Mutations of a nanobody against an arrestin-like N-terminal domain-containing protein from Hyphomicrobiales

A tryptophan on a β-strand was the most distinctive residue of the site examined here, on an arrestin-like N-terminal domain-containing protein from Hyphomicrobiales. The target sequence may represent one domain of that protein, and the binder was a 112-residue nanobody (VHH). All structures and outcomes were computed by a predictive model, and none was confirmed by experiment.

Target sequence: MQTVRFKAGDTLSFVGQVNVADGVQWAGRGKIRKSDGTQVADLDVSLTGDLQKWVVIEKAASETAFWPNPATPGASVELFFDYELYDPLGDTVLSSETVRVIVEYDPTRG

Starting nanobody sequence: EVQLVESGGGLVQAGGSLRLSCVASGIILSKGLNAWYRQPPGNERDWVATIYRKIILYADSVKGRFTVSRDNAKNTLYLQMNSLEPEDTATYYCWDSKANIWGQGTLVTVSS

Modelled complex:
Amino acid sequence: MQTVRFKAGDTLSFVGQVNVADGVQWAGRGKIRKSDGTQVADLDVSLTGDLQKWVVIEKAASETAFWPNPATPGASVELFFDYELYDPLGDTVLSSETVRVIVEYDPTRG
Amino acid sequence: EVQLVESGGGLVQAGGSLRLSCVASGIILSKGLNAWYRQPPGNERDWVATIYRKIILYADSVKGRFTVSRDNAKNTLYLQMNSLEPEDTATYYCWDSKANIWGQGTLVTVSS
């Protein structure tokens, strides 16, 4: 399971290699959740690339500022996200493996 | 008017180092996903490295030897290549996602 570390209030960014069929206008969708399954947010998912394709997954700092985050120094909160690539003109859906997100304590935030 | 221009290629002995540059005009590199590819003689173009925001990814064959970086003030993408091997011989290309364009390439030849 891949792990990403960040602080709430920063831009969340993730880039992954993907191998998907050429000629399909792949769309993407993603969700981030707590360990108990409670959804925190939808993620912005886009696909780019020419020979090598890349999924780009993002969420703006203004939105992540309200995500679950640790209250004390040295503590952390775990979130989990996955994404899907799908063909809007067909039935194909390709699901990602789950990515673990560790939200670290940010002493500069009140 | 949008261009990517690679430079810095040349002949180098195995174990040596080179730094490649890719200067962009008509676009801002830092707003997109930027990548290096290479095409060995008689082979297909292969991915080498990618930079997007603070995220940097490398092909397994170059991890630990190559470093991608970007100078936003000069609108220039770099590839530092260390511990070069004959298998690194190729024409190297840069690519930008916003414009979906390639440079014309710079040839790197690594001799044993």

Residues were numbered sequentially along each chain, without an antibody numbering scheme. The target tryptophan, W54, lay among the strand residues S13, F14, V15, Q17, T48, V56, I57 and E58, with a loop running from G49 to Q52. In the starting complex, binder L33 of CDR1, framework W47, and T50 and L57 of CDR2 all contacted W54. Also in CDR2, Y52 and I55 met the strands around target V15, and R53 formed a salt bridge with target E58. The target loop was held by framework Y37, R45 and W102 and by W95 of CDR3. Each mutation was made in the binder and compared with the working design, meaning the best sequence up to that point.

In design 1, the L33I mutation was predicted to hurt binding severely. The CDR1 leucine had rested against target W54, whereas the isoleucine variant could not be placed on the target with confidence. The two side chains are equal in size and similarly hydrophobic, but isoleucine branches at the β-carbon, next to the backbone. The loss therefore suggested a requirement for shape at this position. The starting sequence remained the working design.

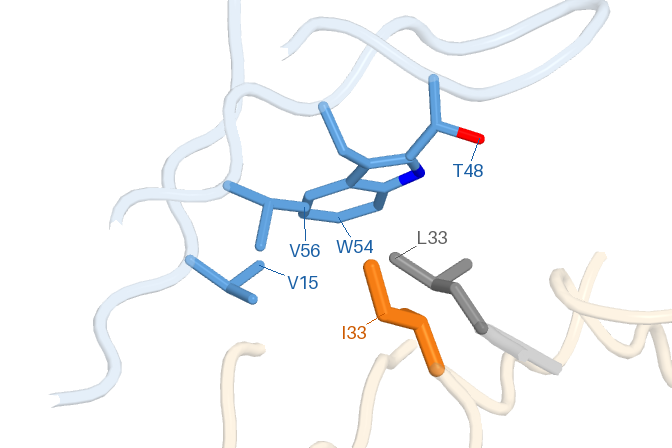
The L33I mutation near target V15, T48, W54 and V56, with the old side chain in gray, the new one in orange and target residues in blue. In every panel, a dashed line is a polar contact in that particular model; the discussion ignores those that don't recur across predictions.

Design 2 carried W95D and, by the model's reckoning, was a stronger binder than the working design. The CDR3 tryptophan had lain against G49 and D50 of the target loop. The aspartate kept only the D50 contact, which brought two negative charges close together, and binder W47 lost its contact with target Q17. These changes did not explain the gain, although removing a bulky ring may have let the loop sit more comfortably against the binder. W95D was carried forward.

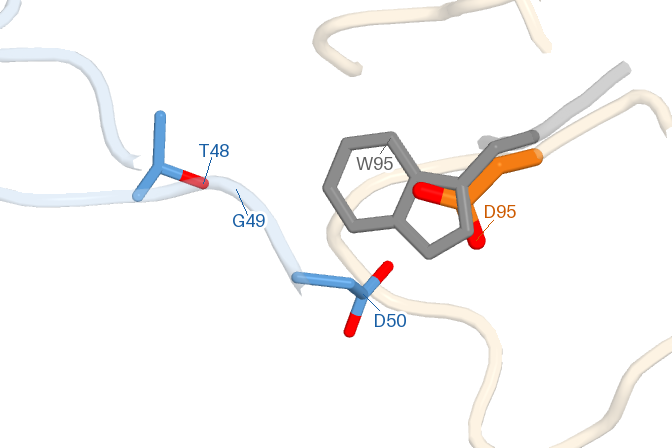
The W95D mutation beside target T48, G49 and D50.

For the complex, D95R in design 3 was modelled as a strongly affinity-reducing change. Replacing the aspartate beside target D50 with a positive residue could in principle have turned a repulsion into a salt bridge, but the variant gave no reliable binding arrangement. Since aspartate was preferred to both tryptophan and arginine, limited room seemed a better explanation than charge. D95 was retained.

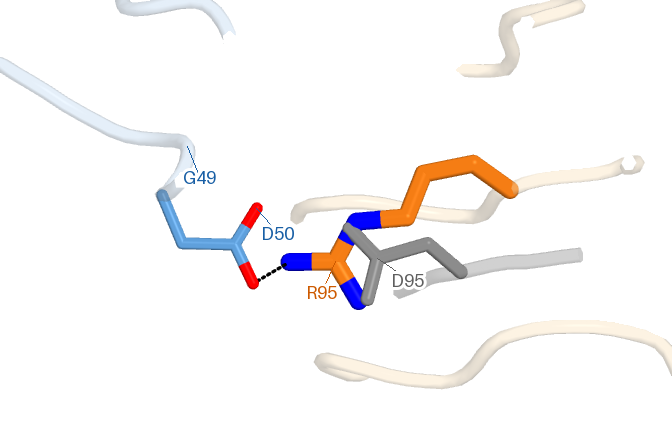
The D95R mutation beside target G49 and D50.

Design 4, L33R, gave a much worse predicted binder. In the working design, L33 now touched target T48 as well as W54, and with arginine the model no longer settled on a bound position. A long, charged side chain was probably a poor substitute in a place where leucine offered a compact nonpolar surface to the indole ring. The mutation was discarded.

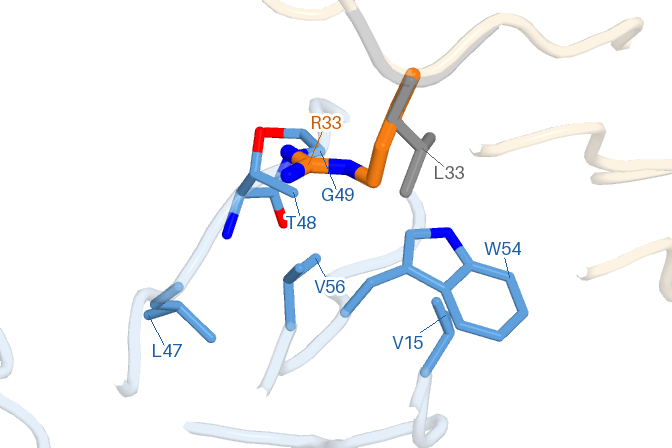
The L33R mutation, laid onto the earlier design's pose, near target V15, T48, W54 and V56.

The D96H mutation in design 5 was predicted to be neutral for binding. This CDR3 aspartate only grazed target D50, and the histidine did the same. Removing the negative charge brought no evident benefit, consistent with a side chain at the margin of the interface. The working design kept D96.

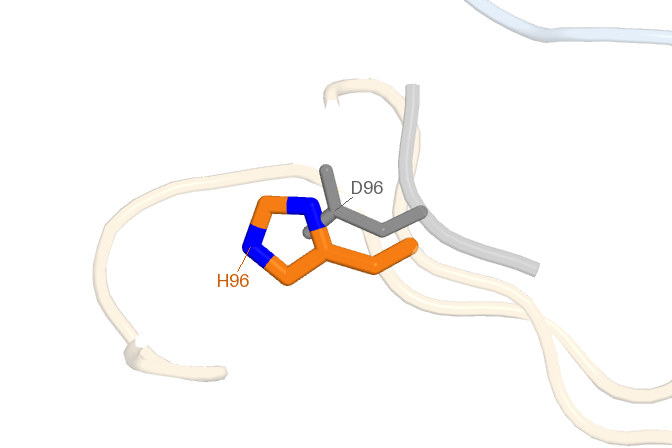
The D96H mutation, with no target residue close enough to be drawn.

With Y52W, design 6 was computed to bind more strongly than the working design. The CDR2 tyrosine had contacted target V15, V56 and E58 and had formed a hydrogen bond with E58. The tryptophan retained the two valines and gave up the interactions with E58, while binder T50 gained a hydrogen bond to target W54. The broader ring plausibly covered the nonpolar valine surface well enough to outweigh the lost polar bond, though the new bond at T50 may also have contributed. Y52W joined W95D in the working design.

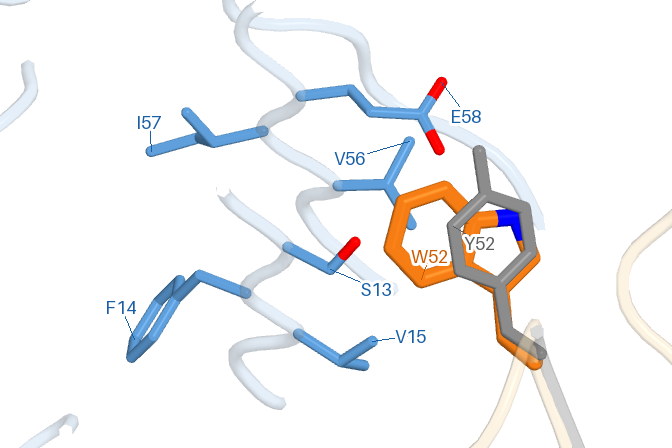
The Y52W mutation near target S13, V15, V56 and E58.

In design 7, L33A was a strongly affinity-reducing change in the modelled complex. The leucine contacts with target T48 and W54 gave way to an uncertain placement of the whole binder. Alanine is nonpolar but ends at a single methyl group, so it probably could not fill the space between the CDR1 backbone and those residues. Leucine was kept.

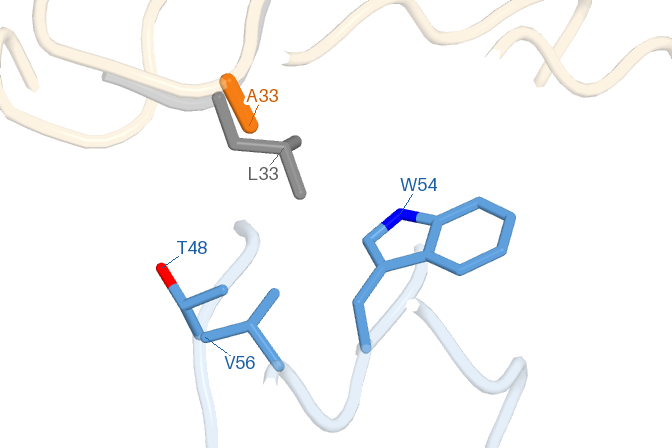
The L33A mutation, laid onto the earlier design's pose, near target T48, W54 and V56.

T50W, in design 8, produced a far poorer binder in the prediction. The CDR2 threonine had both touched target W54 and formed a hydrogen bond with it, and no dependable complex emerged after its replacement. Binder L33, W47 and L57 already surrounded the same target residue, so a further large ring most likely had no room. The working design was unchanged.

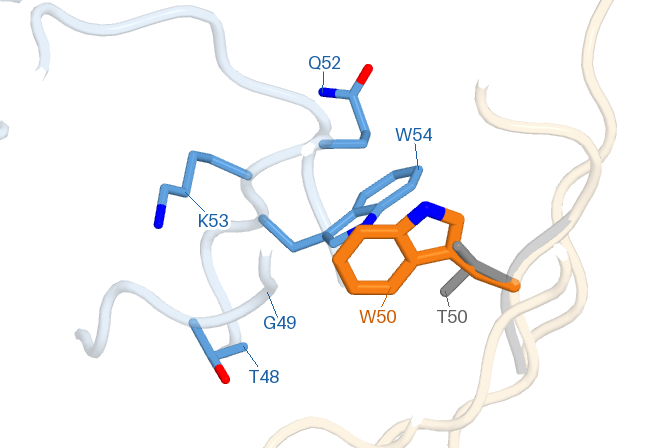
The T50W mutation, laid onto the earlier design's pose, near target T48, Q52, K53 and W54.

In design 9, D96E was expected neither to help nor to hurt binding. The glutamate kept the negative charge and added a methylene group, and the faint contact of the aspartate with target D50 was replaced by no consistent contact at all. That contact thus appeared to contribute little. The mutation was not adopted.

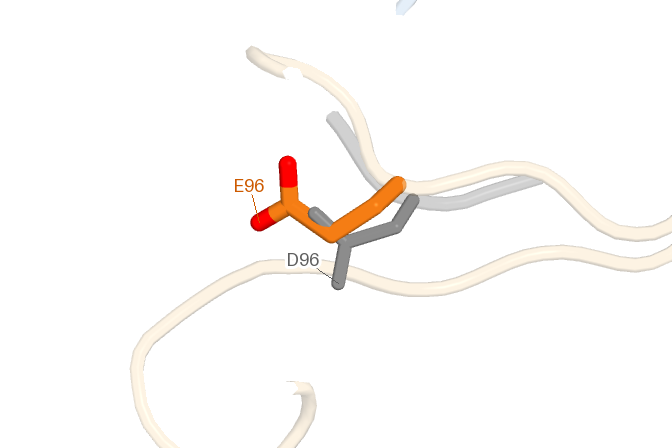
The D96E mutation, with no target residue near enough to be shown.

By the model's estimate, design 10, carrying S97R, was a much weaker binder than the working design. The CDR3 serine had formed a hydrogen bond with target T48, and the arginine variant lacked a credible bound structure. Arginine can also donate hydrogen bonds, but its polar group lies much farther from the backbone, and it probably could not fit where the short hydroxyl had. As at position 95, a positive charge near the acidic target loop brought no predicted benefit. S97 was retained.

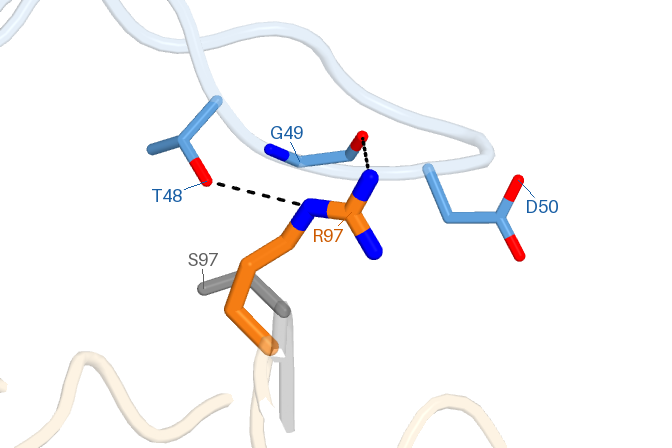
The S97R mutation beside target T48, G49 and D50.

Design 11 repeated L33I, now alongside W95D and Y52W, and the mutation was computed to reduce affinity sharply. This time the complex could be interpreted. The isoleucine still touched target W54, but exchanged the contact with T48 for one with V15. Binder W47 regained target Q17, and S97 formed a backbone-to-backbone hydrogen bond with target D50. However, binder Y37 and R45 both lost target L51, and Y37 also lost its hydrogen bond to the backbone of target Q52. The altered branching appeared to shift the binder enough to loosen the hold of its framework on the target loop. The mutation was rejected.

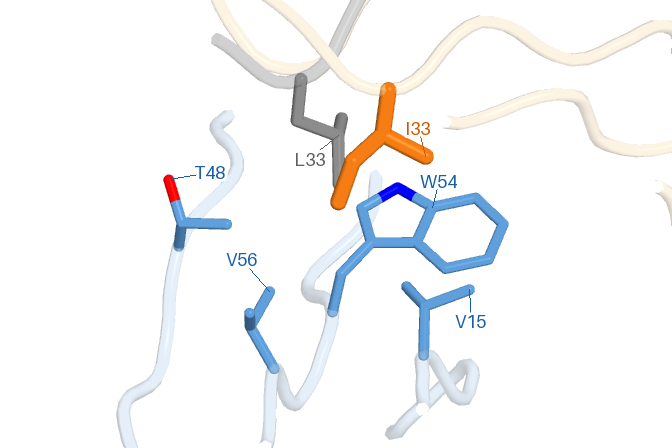
The L33I mutation among target V15, T48, W54 and V56.

Design 12, D96T, showed essentially no change in predicted binding. Unlike the aspartate, which brushed target D50, the threonine made no persistent contact with the target. The neighboring binder residue S97 also lost its hydrogen bond to target T48. That bond therefore seemed dispensable, which made the bulk or charge of arginine the likelier cause of the S97R result. D96 stayed in the working design.

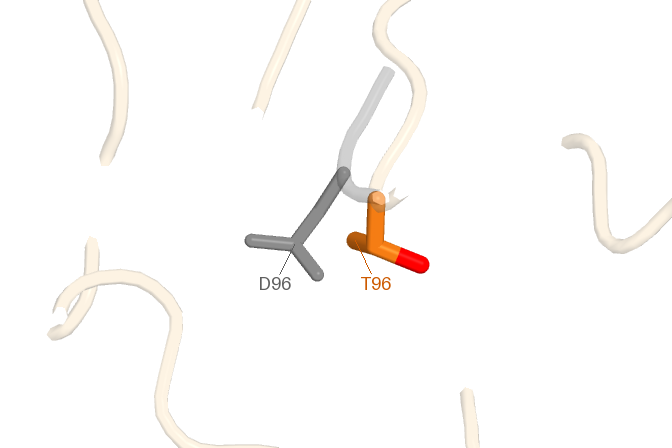
The D96T mutation, with no target residue within drawing distance.

The I55P mutation in design 13 was predicted to hurt binding badly. The CDR2 isoleucine had spanned target S13, F14 and V15, whereas proline reached only V15. Binder W52 gained hydrogen bonds to target S13 and E58, and binder T50 lost its bond to target W54. Proline offers a shorter nonpolar surface and restricts the backbone, so it may have both uncovered the target strand and reshaped CDR2. The added hydrogen bonds evidently did not compensate, and I55 was kept.

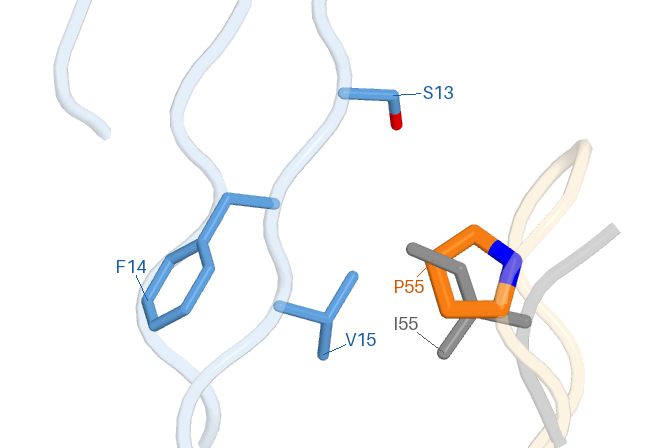
The I55P mutation beside target S13, F14 and V15.

Design 14 introduced L33P, which the model judged a far weaker binder than the working design. No trustworthy arrangement replaced the one in which leucine met target T48 and W54. The proline ring folds back onto its own backbone and removes an amide hydrogen, so both lost reach and a distorted CDR1 were plausible causes. The mutation was set aside.

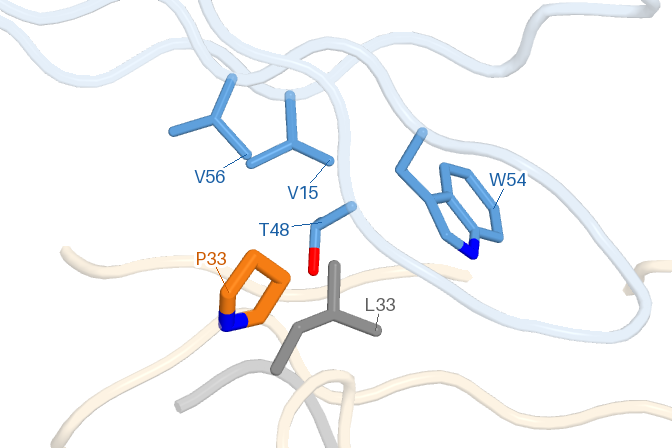
The L33P mutation near target V15, T48, W54 and V56.

For the binder in complex with the target, L33Q in design 15 was predicted to be strongly affinity-reducing. The position of the binder again became uncertain once the leucine against target T48 and W54 was gone. Glutamine is close to leucine in size and is likewise unbranched at the β-carbon, but it ends in a polar amide. Approximate size thus seemed insufficient without a nonpolar tip. L33 remained in place.

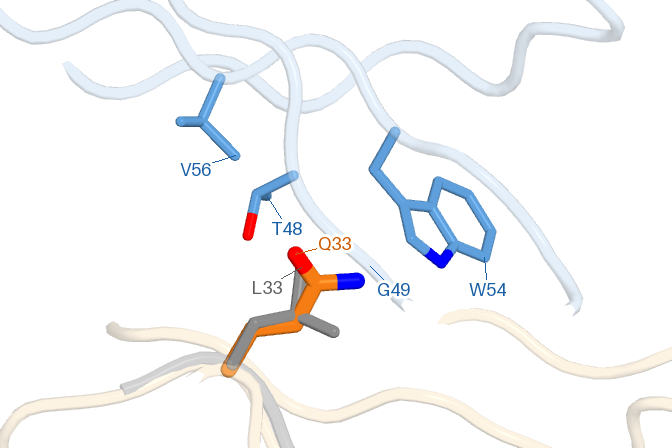
The L33Q mutation, laid onto the earlier design's pose, near target T48, G49, W54 and V56.

D96L, in design 16, gave a much worse binder by prediction. The aspartate had made only marginal contact with target D50, yet the leucine variant could not be docked convincingly. The contacts did not explain this result. Because histidine, glutamate and threonine were all tolerated, one possibility was that a purely hydrophobic residue here disturbed the conformation of CDR3. The mutation was not carried forward.

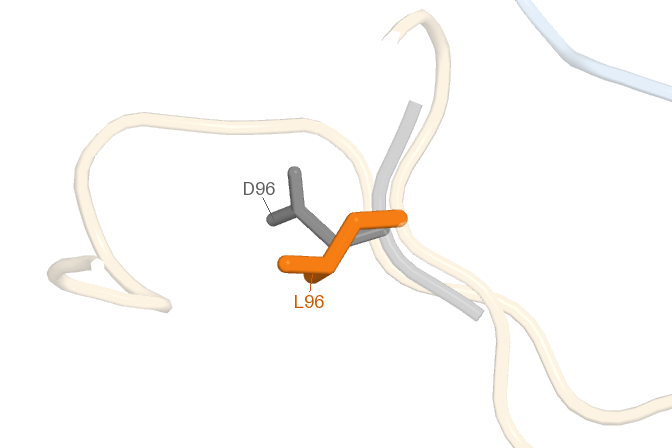
The D96L mutation, laid onto the earlier design's pose, with no target residue close enough to be drawn.

In design 17, the T50I mutation was predicted to help binding. The isoleucine stayed against target W54 but could not form the hydrogen bond that threonine had made. Both residues are β-branched, and isoleucine replaces the hydroxyl with a somewhat larger nonpolar group. Together with the T50W result, this suggested room for a modest increase in hydrophobic surface against the indole, though not for a second indole. T50I was added to the working design.

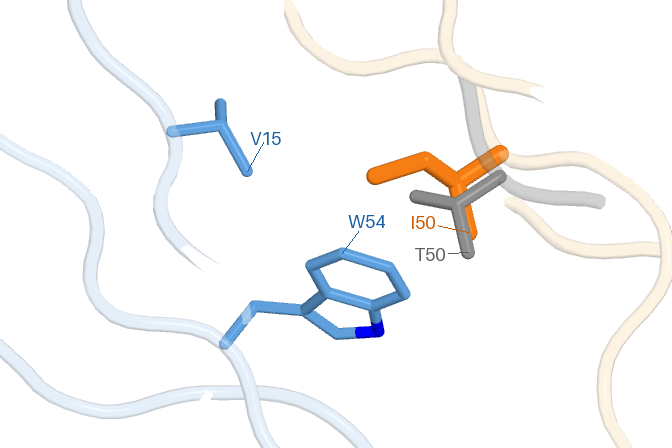
The T50I mutation near target V15 and W54.

Design 18 placed L33I in the background containing T50I and was, by the model's reckoning, a much weaker binder than the working design. Leucine had still contacted target T48 and W54, while the isoleucine variant had no well-defined position on the target. The preference for leucine over its isomer thus held in every background tested, even after another residue facing W54 had changed. The mutation was discarded.

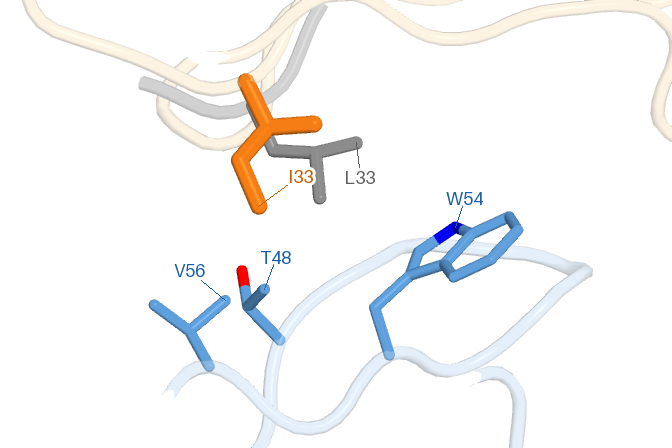
The L33I mutation near target T48, W54 and V56.

The best design overall was design 17, which combined T50I + Y52W + W95D. It was predicted to bind far better than the starting nanobody, and its interface was modelled with confidence.

Final nanobody sequence: EVQLVESGGGLVQAGGSLRLSCVASGIILSKGLNAWYRQPPGNERDWVAIIWRKIILYADSVKGRFTVSRDNAKNTLYLQMNSLEPEDTATYYCDDSKANIWGQGTLVTVSS

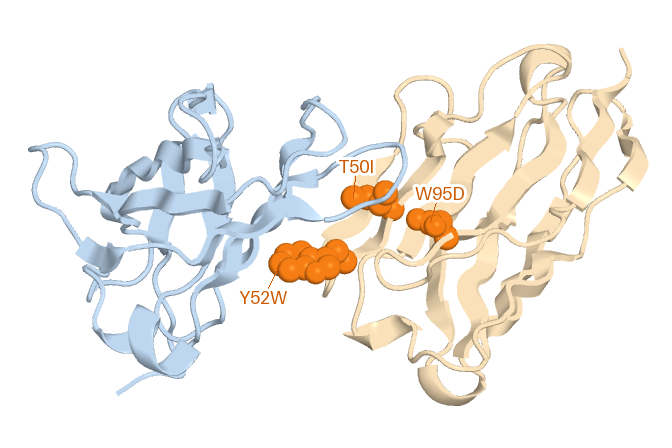
The whole final complex, with the target in pale blue, the binder in pale orange and the side chains that differ from the start as orange spheres.

Taken together, the predictions favored a closely fitted nonpolar surround for target W54, supplied by binder L33, W47, I50 and L57. Position 33 required leucine among the residues tried, since its isomer and smaller, polar, charged or cyclic replacements all fared far worse. Position 50 favored a medium-sized aliphatic side chain over either threonine or tryptophan. On the neighboring strands, the predictions favored a large aromatic residue at position 52, which in the final complex touched target S13, V15, V56 and E58, and isoleucine over proline at position 55, along target S13 to V15. The salt bridge from binder R53 to target E58 persisted, as did the contacts of framework Y37, R45 and W102 with target L51 and the bond from Y37 to the backbone of target Q52, although these binder positions were never mutated.

Beside target T48 to D50, the predictions favored short polar side chains in CDR3, with aspartate at position 95 despite the nearby like charge and serine at position 97, while position 96 accepted several polar residues. They argued against arginine at positions 33, 95 and 97, tryptophan at 50, proline at 33 and 55, and leucine at 96. At this site, predicted binding appeared to depend more on side-chain size and shape than on added hydrogen bonds or opposite charges.